Side-chain edits in a nanobody against a DUF4160 protein

The target is a DUF4160 domain-containing protein from Eubacteriales, possibly a single domain of it. Its binding site spans a set of strands and the helical and loop residues nearby.

Target sequence: MPQIFKFGGYIIFFWSNENKPTEPIHIHIAKHDPRANSTKVWITKKGKTLVCNNNSQIPSKDLRKLLVFIEANSKEIMEKWYEYFGEITYYC

Starting nanobody (VHH) sequence: QLQLVESGGGLVQAGGSLRLSCTASGSTGNMGWFRQGPGKEREFVAYIVITIDYTYYADSVKGRFTISRDNAKNTLYLQMNSLKSEDTAVYYCAAFPESDPDLLVWGKGTRVTVSS

In silico complex, binder last:
């Protein structure tokens, strides 16, 4: 599990994925313990975020700050994803 | 299977307004609006995280467009004000179903043409 960032007491990460086919690029957010059902966010080709679900129940104030941070760092997220999976696809 | 049906598109002069609607056939998770202009890639417009009622927008539409949802009607709206020719596009509704939040479902789109 590559941990990409820590921000505001949260962990931003993606899983080592055994599922096939490889999903479009996404990240998860957890406060303390990463879980399979942690909050999931798709990253668009232009570096915007699409919140798939908020299963970690992140409060709206924190989620807003996290999304701004993720968008500002989307290129590094894409680079790390590519290093790990060797490919990137996007929903849009 | 979740189906999304958009309506409200049409021809409007620059500076005008339109309200788009998207009715969902079943329970949805988060929803958004996207658009594809002539010769362009599909782009993000606006999104709502329904569990916390958080909305956000593409920079190009901030202050002009408002996304909202009527839970009783299972309908997503996009109020588009101060329309510009650059807003000419096919507008698509998209949603994550509650049953499969990893699969983004798209509507067929509604055409908006902004004339000068």
């Amino acid at each position: 599990m590559p941990q990409i960032f820590k921000f505001g007491g949260y962990i931003i990460f993606f899983w080592s994925n055994e599922n096939k086919p490889t999903e479009p690029i996404h990240i998860h957010i957890a406060k303390h313990d990463p879980r399979a059902n942690s909050t999931k966010v798709w990253i668009t080709k232009k570096g915007k975020t699409l919140v798939c679900n908020n299963n970690s129940q992140i409060p709206s104030k924190d989620l807003r700050k996290l999304l701004v941070f993720i968008e500002a760092n989307s290129k590094e997220i894409m680079e790390k994803w590519y290093e790990y999976f060797g490919e990137i696809t996007y929903y849009c | 299977q979740l189906q999304l049906v958009e309506s409200g598109g049409g021809l409007v002069q620059a500076g005008g307004s339109l309200r788009l609607s998207c009715t969902a056939s079943g329970s949805t998770g988060n929803m958004g609006w996207f658009r594809q202009g002539p010769g362009k890639e599909r782009e993000f417009v606006a999104y709502i995280v329904i569990t916390i009622d958080y909305t956000y927008y593409a920079d190009s539409v901030k202050g002009r467009f408002t996304i909202s949802r009527d839970n009783a009607k299972n309908t997503l709206y996009l109020q588009m004000n101060s329309l510009k020719s650059e807003d000419t596009a096919v507008y698509y509704c998209a949603a994550f179903p509650e049953s499969d939040p990893d699969l983004l479902v798209w509507g067929k789109g509604t055409r908006v043409t902004v004339s000068s």

Positions run sequentially along each chain, without an antibody numbering scheme. All structures and binding outcomes here are computed, and none has been measured.

In the starting model, binder N30, Y47 and Y56 hydrogen-bond to the backbone of the target strand holding T49 and V51. Binder I52 and Y54 rest against the helix, while binder F96, D102, L104 and W106 meet the area around target W42, Y91 and C92. Each variant is made from the best design so far, called the reference, and compared with it.

1. The variant with M to S at position 31 and Y to L at position 54 is predicted to bind the target worse. In the reference, binder M31 has no stable target contact, and Y54 lies against target R64 and L67. The variant cannot be placed reliably, and this comparison alone cannot assign the loss to either edit. The starting design remains the reference.

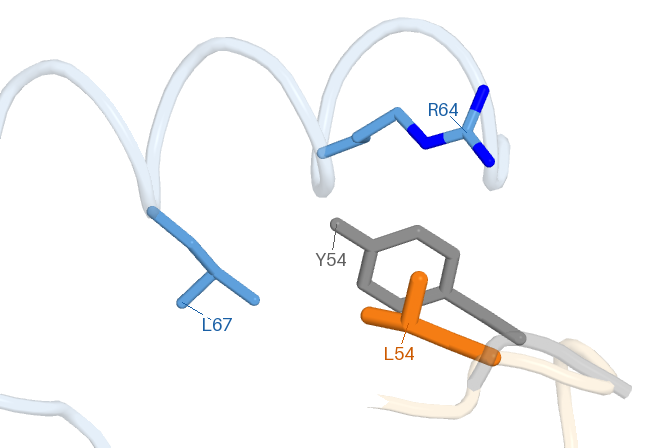
Y to L at position 54, with the old side chain in gray, the new one in orange, and target R64 and L67 in blue. Throughout, dashed lines are the polar contacts of just the one model drawn; the text goes by what most predictions agree on, which may be fewer bonds.

2. With M to S at position 31 and I to R at position 50, predicted affinity is lower than that of the reference. Neither original residue steadily touches the target, and the variant's pose is uncertain, so contacts do not explain the result. These side chains may support the nanobody's own structure. Neither edit is kept.

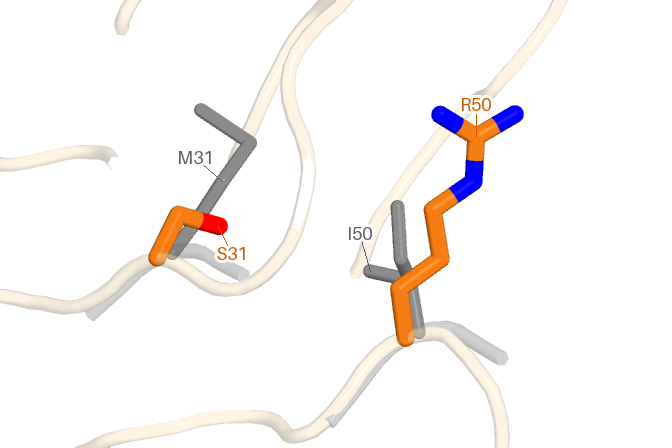
M to S at position 31 and I to R at position 50, with no target residue near enough to draw.

3. For Y to D at position 54 and F to N at position 96, modelled binding deteriorates sharply. Binder Y54 covers target R64 and L67, and binder F96 covers target W42 and C52. Exchanging both rings for small polar groups probably sacrifices nonpolar packing, though there is no dependable pose to show it. The reference stands.

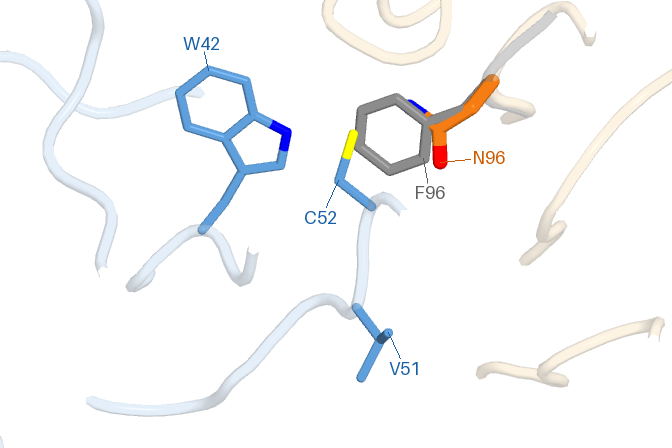
F to N at position 96, overlaid on the reference pose near target W42, V51 and C52.

4. Against the reference, Y to V at position 47 with I to F at position 52 likely loses on predicted binding, by a wide margin. Binder Y47 lies over target L50 and V51 and hydrogen-bonds to the V51 backbone, while binder I52 meets target S60 and L63. Valine lacks tyrosine's reach and hydroxyl, and phenylalanine may crowd the helix. The variant finds no convincing placement and is set aside.

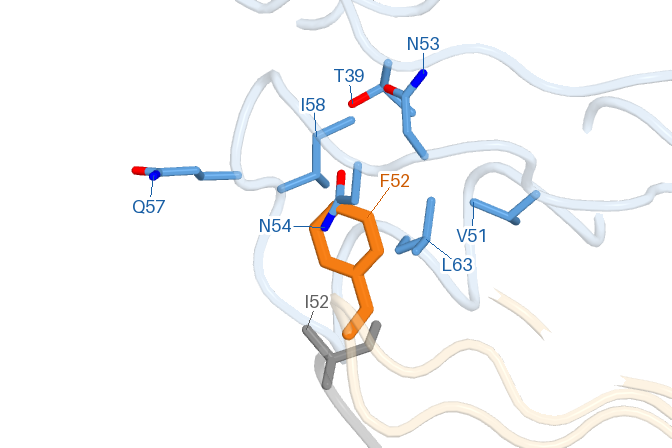
I to F at position 52, overlaid on the reference pose near target residues including V51, N54, I58 and L63.

5. With Y to F at position 56 and L to H at position 104, the computed interaction is badly undermined. Binder Y56 touches target T49 and hydrogen-bonds to its backbone, and binder L104 sits against target Y91. The new pose is unresolved, but either the missing hydroxyl or the more polar histidine could be responsible. Both edits are dropped.

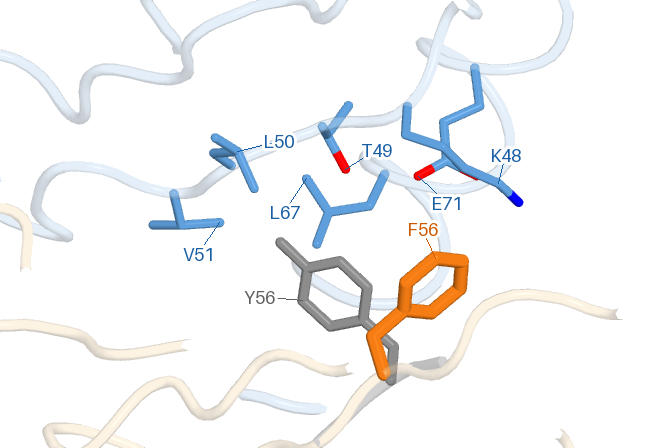
Y to F at position 56, overlaid on the reference pose near target residues including T49, V51 and L67.

6. The variant with Y to L at position 54 alone is predicted to bind the target far better. Tyrosine contacts target R64 and L67, whereas leucine settles against L63 and R64. The backbone of binder T55 gains a hydrogen bond to target R64, and binder Y56 gains one to the target V51 backbone. Binder I52 loses contact with target L63, as does binder F96 with target C52. The smaller hydrophobic residue seems to let its neighbours seat better. This variant becomes the reference, and it implicates the serine at position 31 in the loss seen in variant 1.

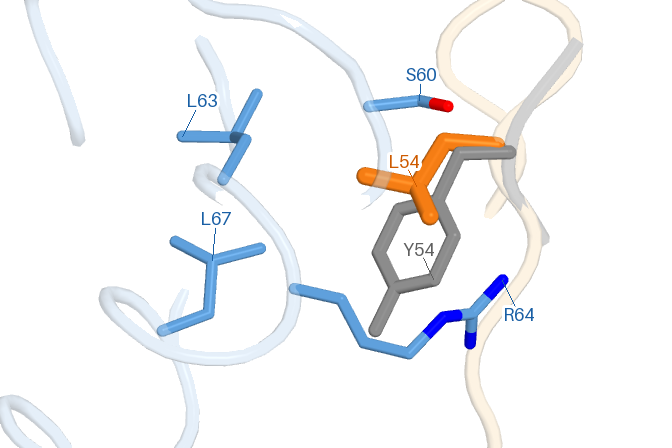
Y to L at position 54, beside target S60, L63, R64 and L67.

7. With L to Y at position 54 and L to F at position 103, expected affinity is much lower. In the reference, binder L54 fits against target L63 and R64, and binder L103 only grazes target Y91. No trustworthy pose emerges. Restoring tyrosine could account for the loss by itself, leaving the effect at position 103 unknown. The reference is unchanged.

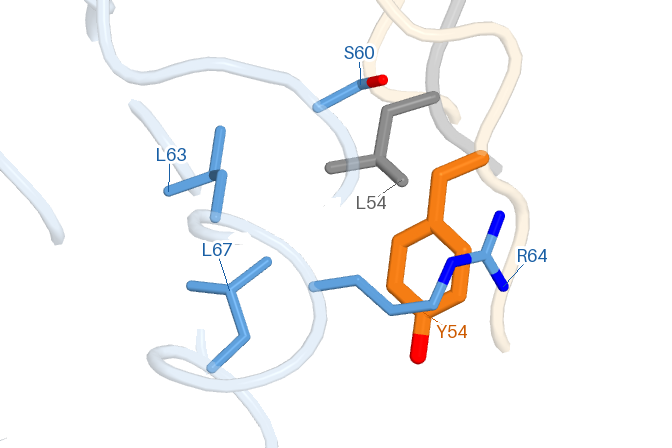
L to Y at position 54, beside target S60, L63, R64 and L67.

8. For T to D at position 51 and D to E at position 102, predicted binding improves. Neither residue at binder position 51 makes a stable target contact. Like the aspartate, binder E102 forms a salt bridge with target K40, touches W42, makes a backbone hydrogen bond to Y91 and sits near the like-charged E23. The longer side chain may reach its partners more comfortably, but the unchanged contacts do not explain the gain. Both edits enter the reference.

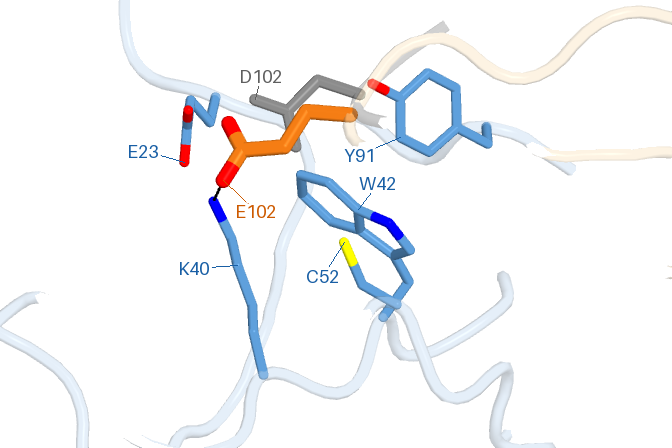
D to E at position 102, among target E23, K40, W42, C52 and Y91.

9. Against the reference, D to S at position 51 with E to Q at position 102 likely loses heavily on modelled binding. Binder S51 just brushes target N54. Binder Q102 keeps the backbone hydrogen bond to target Y91 but gives up the K40 salt bridge and the W42 packing. These may be worth more than relief from repulsion by target E23, although the charge at position 51 disappears too. Both acidic residues stay.

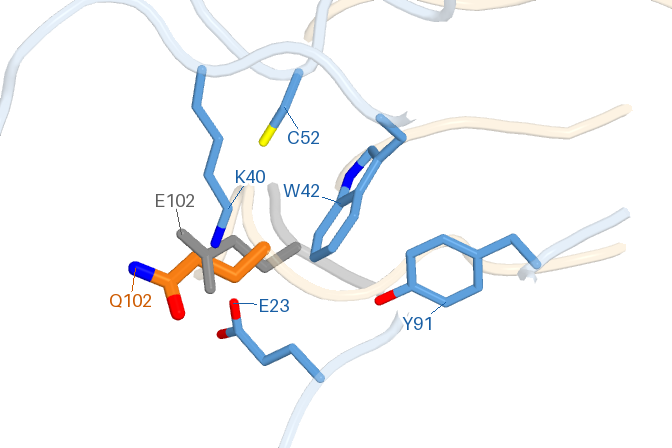
E to Q at position 102, among target E23, K40, W42, C52 and Y91.

10. Due to F to V at position 96, the predicted interaction is undermined. Phenylalanine spans target W42 and Y91, while valine reaches only W42. Binder L104 gains contact with that tryptophan as binder E102 loses it, and binder I52 regains target L63. The rearrangement apparently does not make up for the missing ring, and the reference keeps F96.

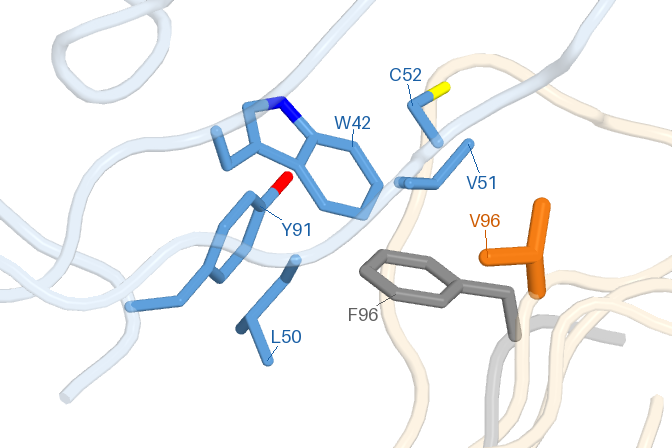
F to V at position 96, near target W42, L50, V51, C52 and Y91.

11. The variant with I to Q at position 52 and F to L at position 96 is predicted to bind far worse. In the reference, binder I52 touches target S60, and binder F96 touches target W42 and Y91. A polar amide beside the helix or altered packing at the tryptophan could be costly, but the pose is too uncertain to tell. Neither edit is carried forward.

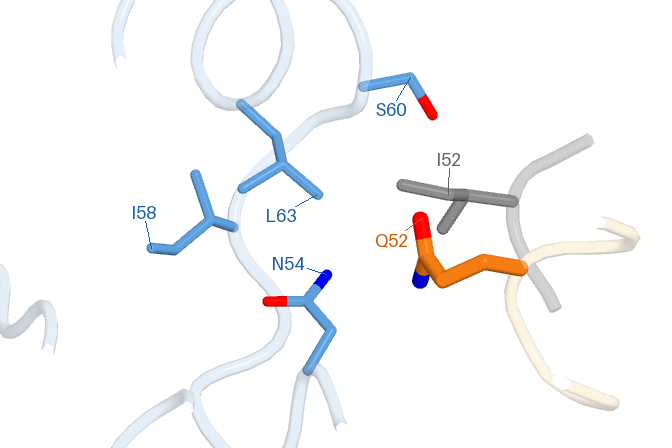
I to Q at position 52, near target N54, I58, S60 and L63.

12. With F to V at position 96 and P to S at position 97, computed affinity is higher than that of the reference. Binder V96 contacts target W42 and C52, where phenylalanine contacts W42 and Y91. Binder E102 gains a hydrogen bond to target N53 and is no longer close to E23, though it loses its backbone bond to Y91. Binder I52 and L104 pick up target L63 and W42, respectively. Position 97 has no lasting target contact before or after, yet it is the only difference from variant 10. Replacing the rigid proline plausibly lets the loop adjust around valine. Both edits join the reference.

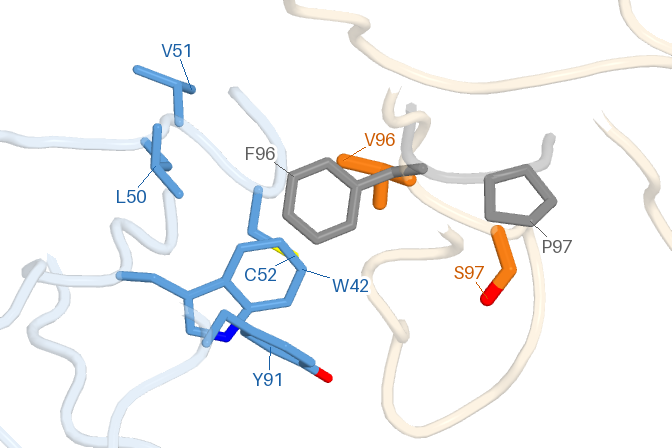
F to V at position 96 and P to S at position 97, near target W42, L50, V51, C52 and Y91.

13. For L to D at position 54 and T to I at position 55, predicted binding deteriorates greatly. Binder D54 forms a salt bridge with target R64 in place of leucine's packing against L63 and R64, and binder I55 lacks threonine's backbone hydrogen bond to R64. Binder F44 also leaves target K48 and L50, and binder Y56 loses its bond to the target T49 backbone. A new charge pair seems a poor trade for this wider disruption. The reference holds.

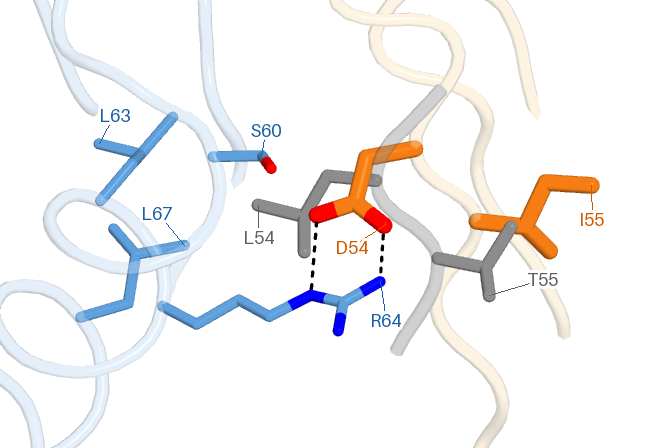
L to D at position 54 and T to I at position 55, beside target S60, L63, R64 and L67.

14. Against the reference, N to K at position 30 likely loses a great deal of predicted binding. Binder N30 hydrogen-bonds to the backbone of target V51 and C52. Its short amide can both donate and accept hydrogen bonds, a role that long, positively charged lysine probably cannot fill. The variant has no reliable pose, and N30 stays.

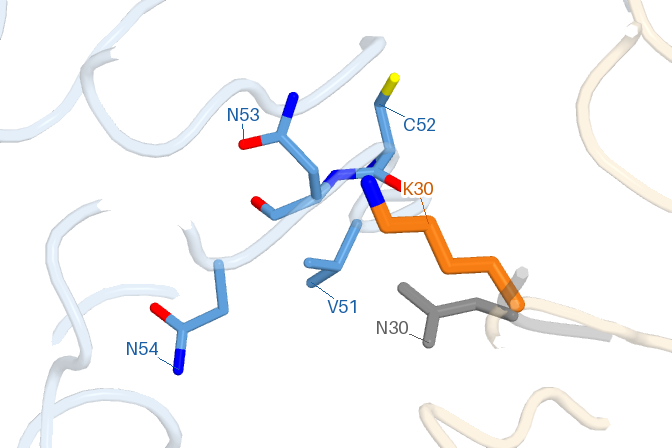
N to K at position 30, overlaid on the reference pose near target V51, C52, N53 and N54.

15. With D to V at position 51 and V to F at position 96, the modelled interaction is severely undermined. In the reference, binder D51 skims target N54, and binder V96 nestles against target W42 and C52. The ring may no longer suit a loop containing S97, or losing the aspartate may matter. With no clear pose, both readings remain open, and neither edit is kept.

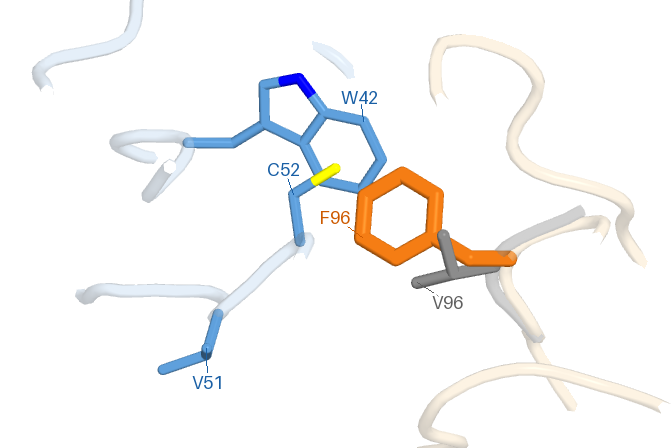
V to F at position 96, overlaid on the reference pose near target W42, V51 and C52.

16. The variant with L to I at position 104 is predicted to bind the target far worse. Binder L104 lies against target W42 and Y91 and makes a backbone hydrogen bond to Y91. Isoleucine is the same size but branches nearer the backbone, which suggests that shape matters here, although the variant cannot be confidently positioned. The reference keeps leucine.

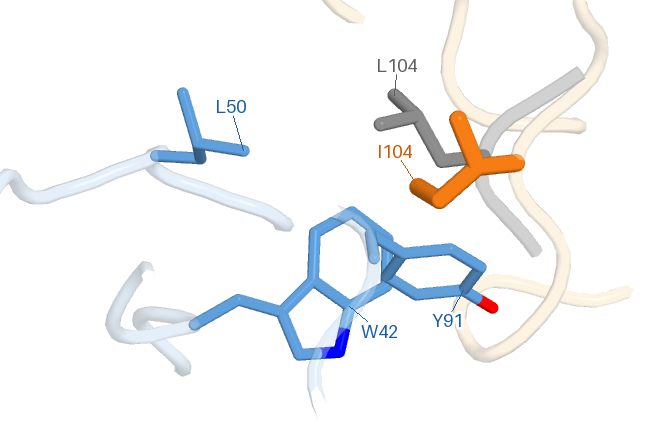
L to I at position 104, overlaid on the reference pose near target W42, L50 and Y91.

The best design overall is variant 12, which differs from the start by carrying D51, L54, V96, S97 and E102. Its interface is modelled with confidence, and it is predicted to bind far better than the starting nanobody.

Final sequence: QLQLVESGGGLVQAGGSLRLSCTASGSTGNMGWFRQGPGKEREFVAYIVIDIDLTYYADSVKGRFTISRDNAKNTLYLQMNSLKSEDTAVYYCAAVSESDPELLVWGKGTRVTVSS

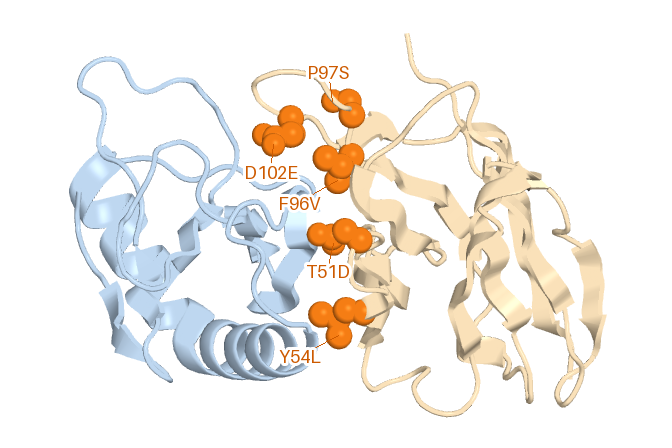
The whole final complex, with the target in pale blue, the binder in pale orange and side chains that differ from the start as orange spheres.

Along the target strand from T49 to C52, the predictions favor side chains that can hydrogen-bond to backbone, supplied by binder N30, Y47 and Y56. Binder F34, F44 and V49 add nonpolar packing, and binder E41 pairs with target K45, although no variant tests these positions. At the helix around target L63 and R64, they favor medium-sized aliphatic residues, with leucine at binder position 54 and, less certainly, isoleucine at 52.

Around target W42, C52 and Y91, the predictions favor leucine at binder position 104, alongside the unedited W106, and valine at 96 when serine follows it. They also favor the acidic pair D51 and E102, whose contributions are not separated.

The predictions argue against lysine at binder position 30, isoleucine at 104, serine at 31 and tyrosine at 54. Variants that put aspartate at 54 or remove the charge at 51 or 102 also fare poorly, though each carries a second edit. Overall, the modelled site rewards closely fitting hydrophobic side chains beside well-placed hydrogen bonds to its backbone.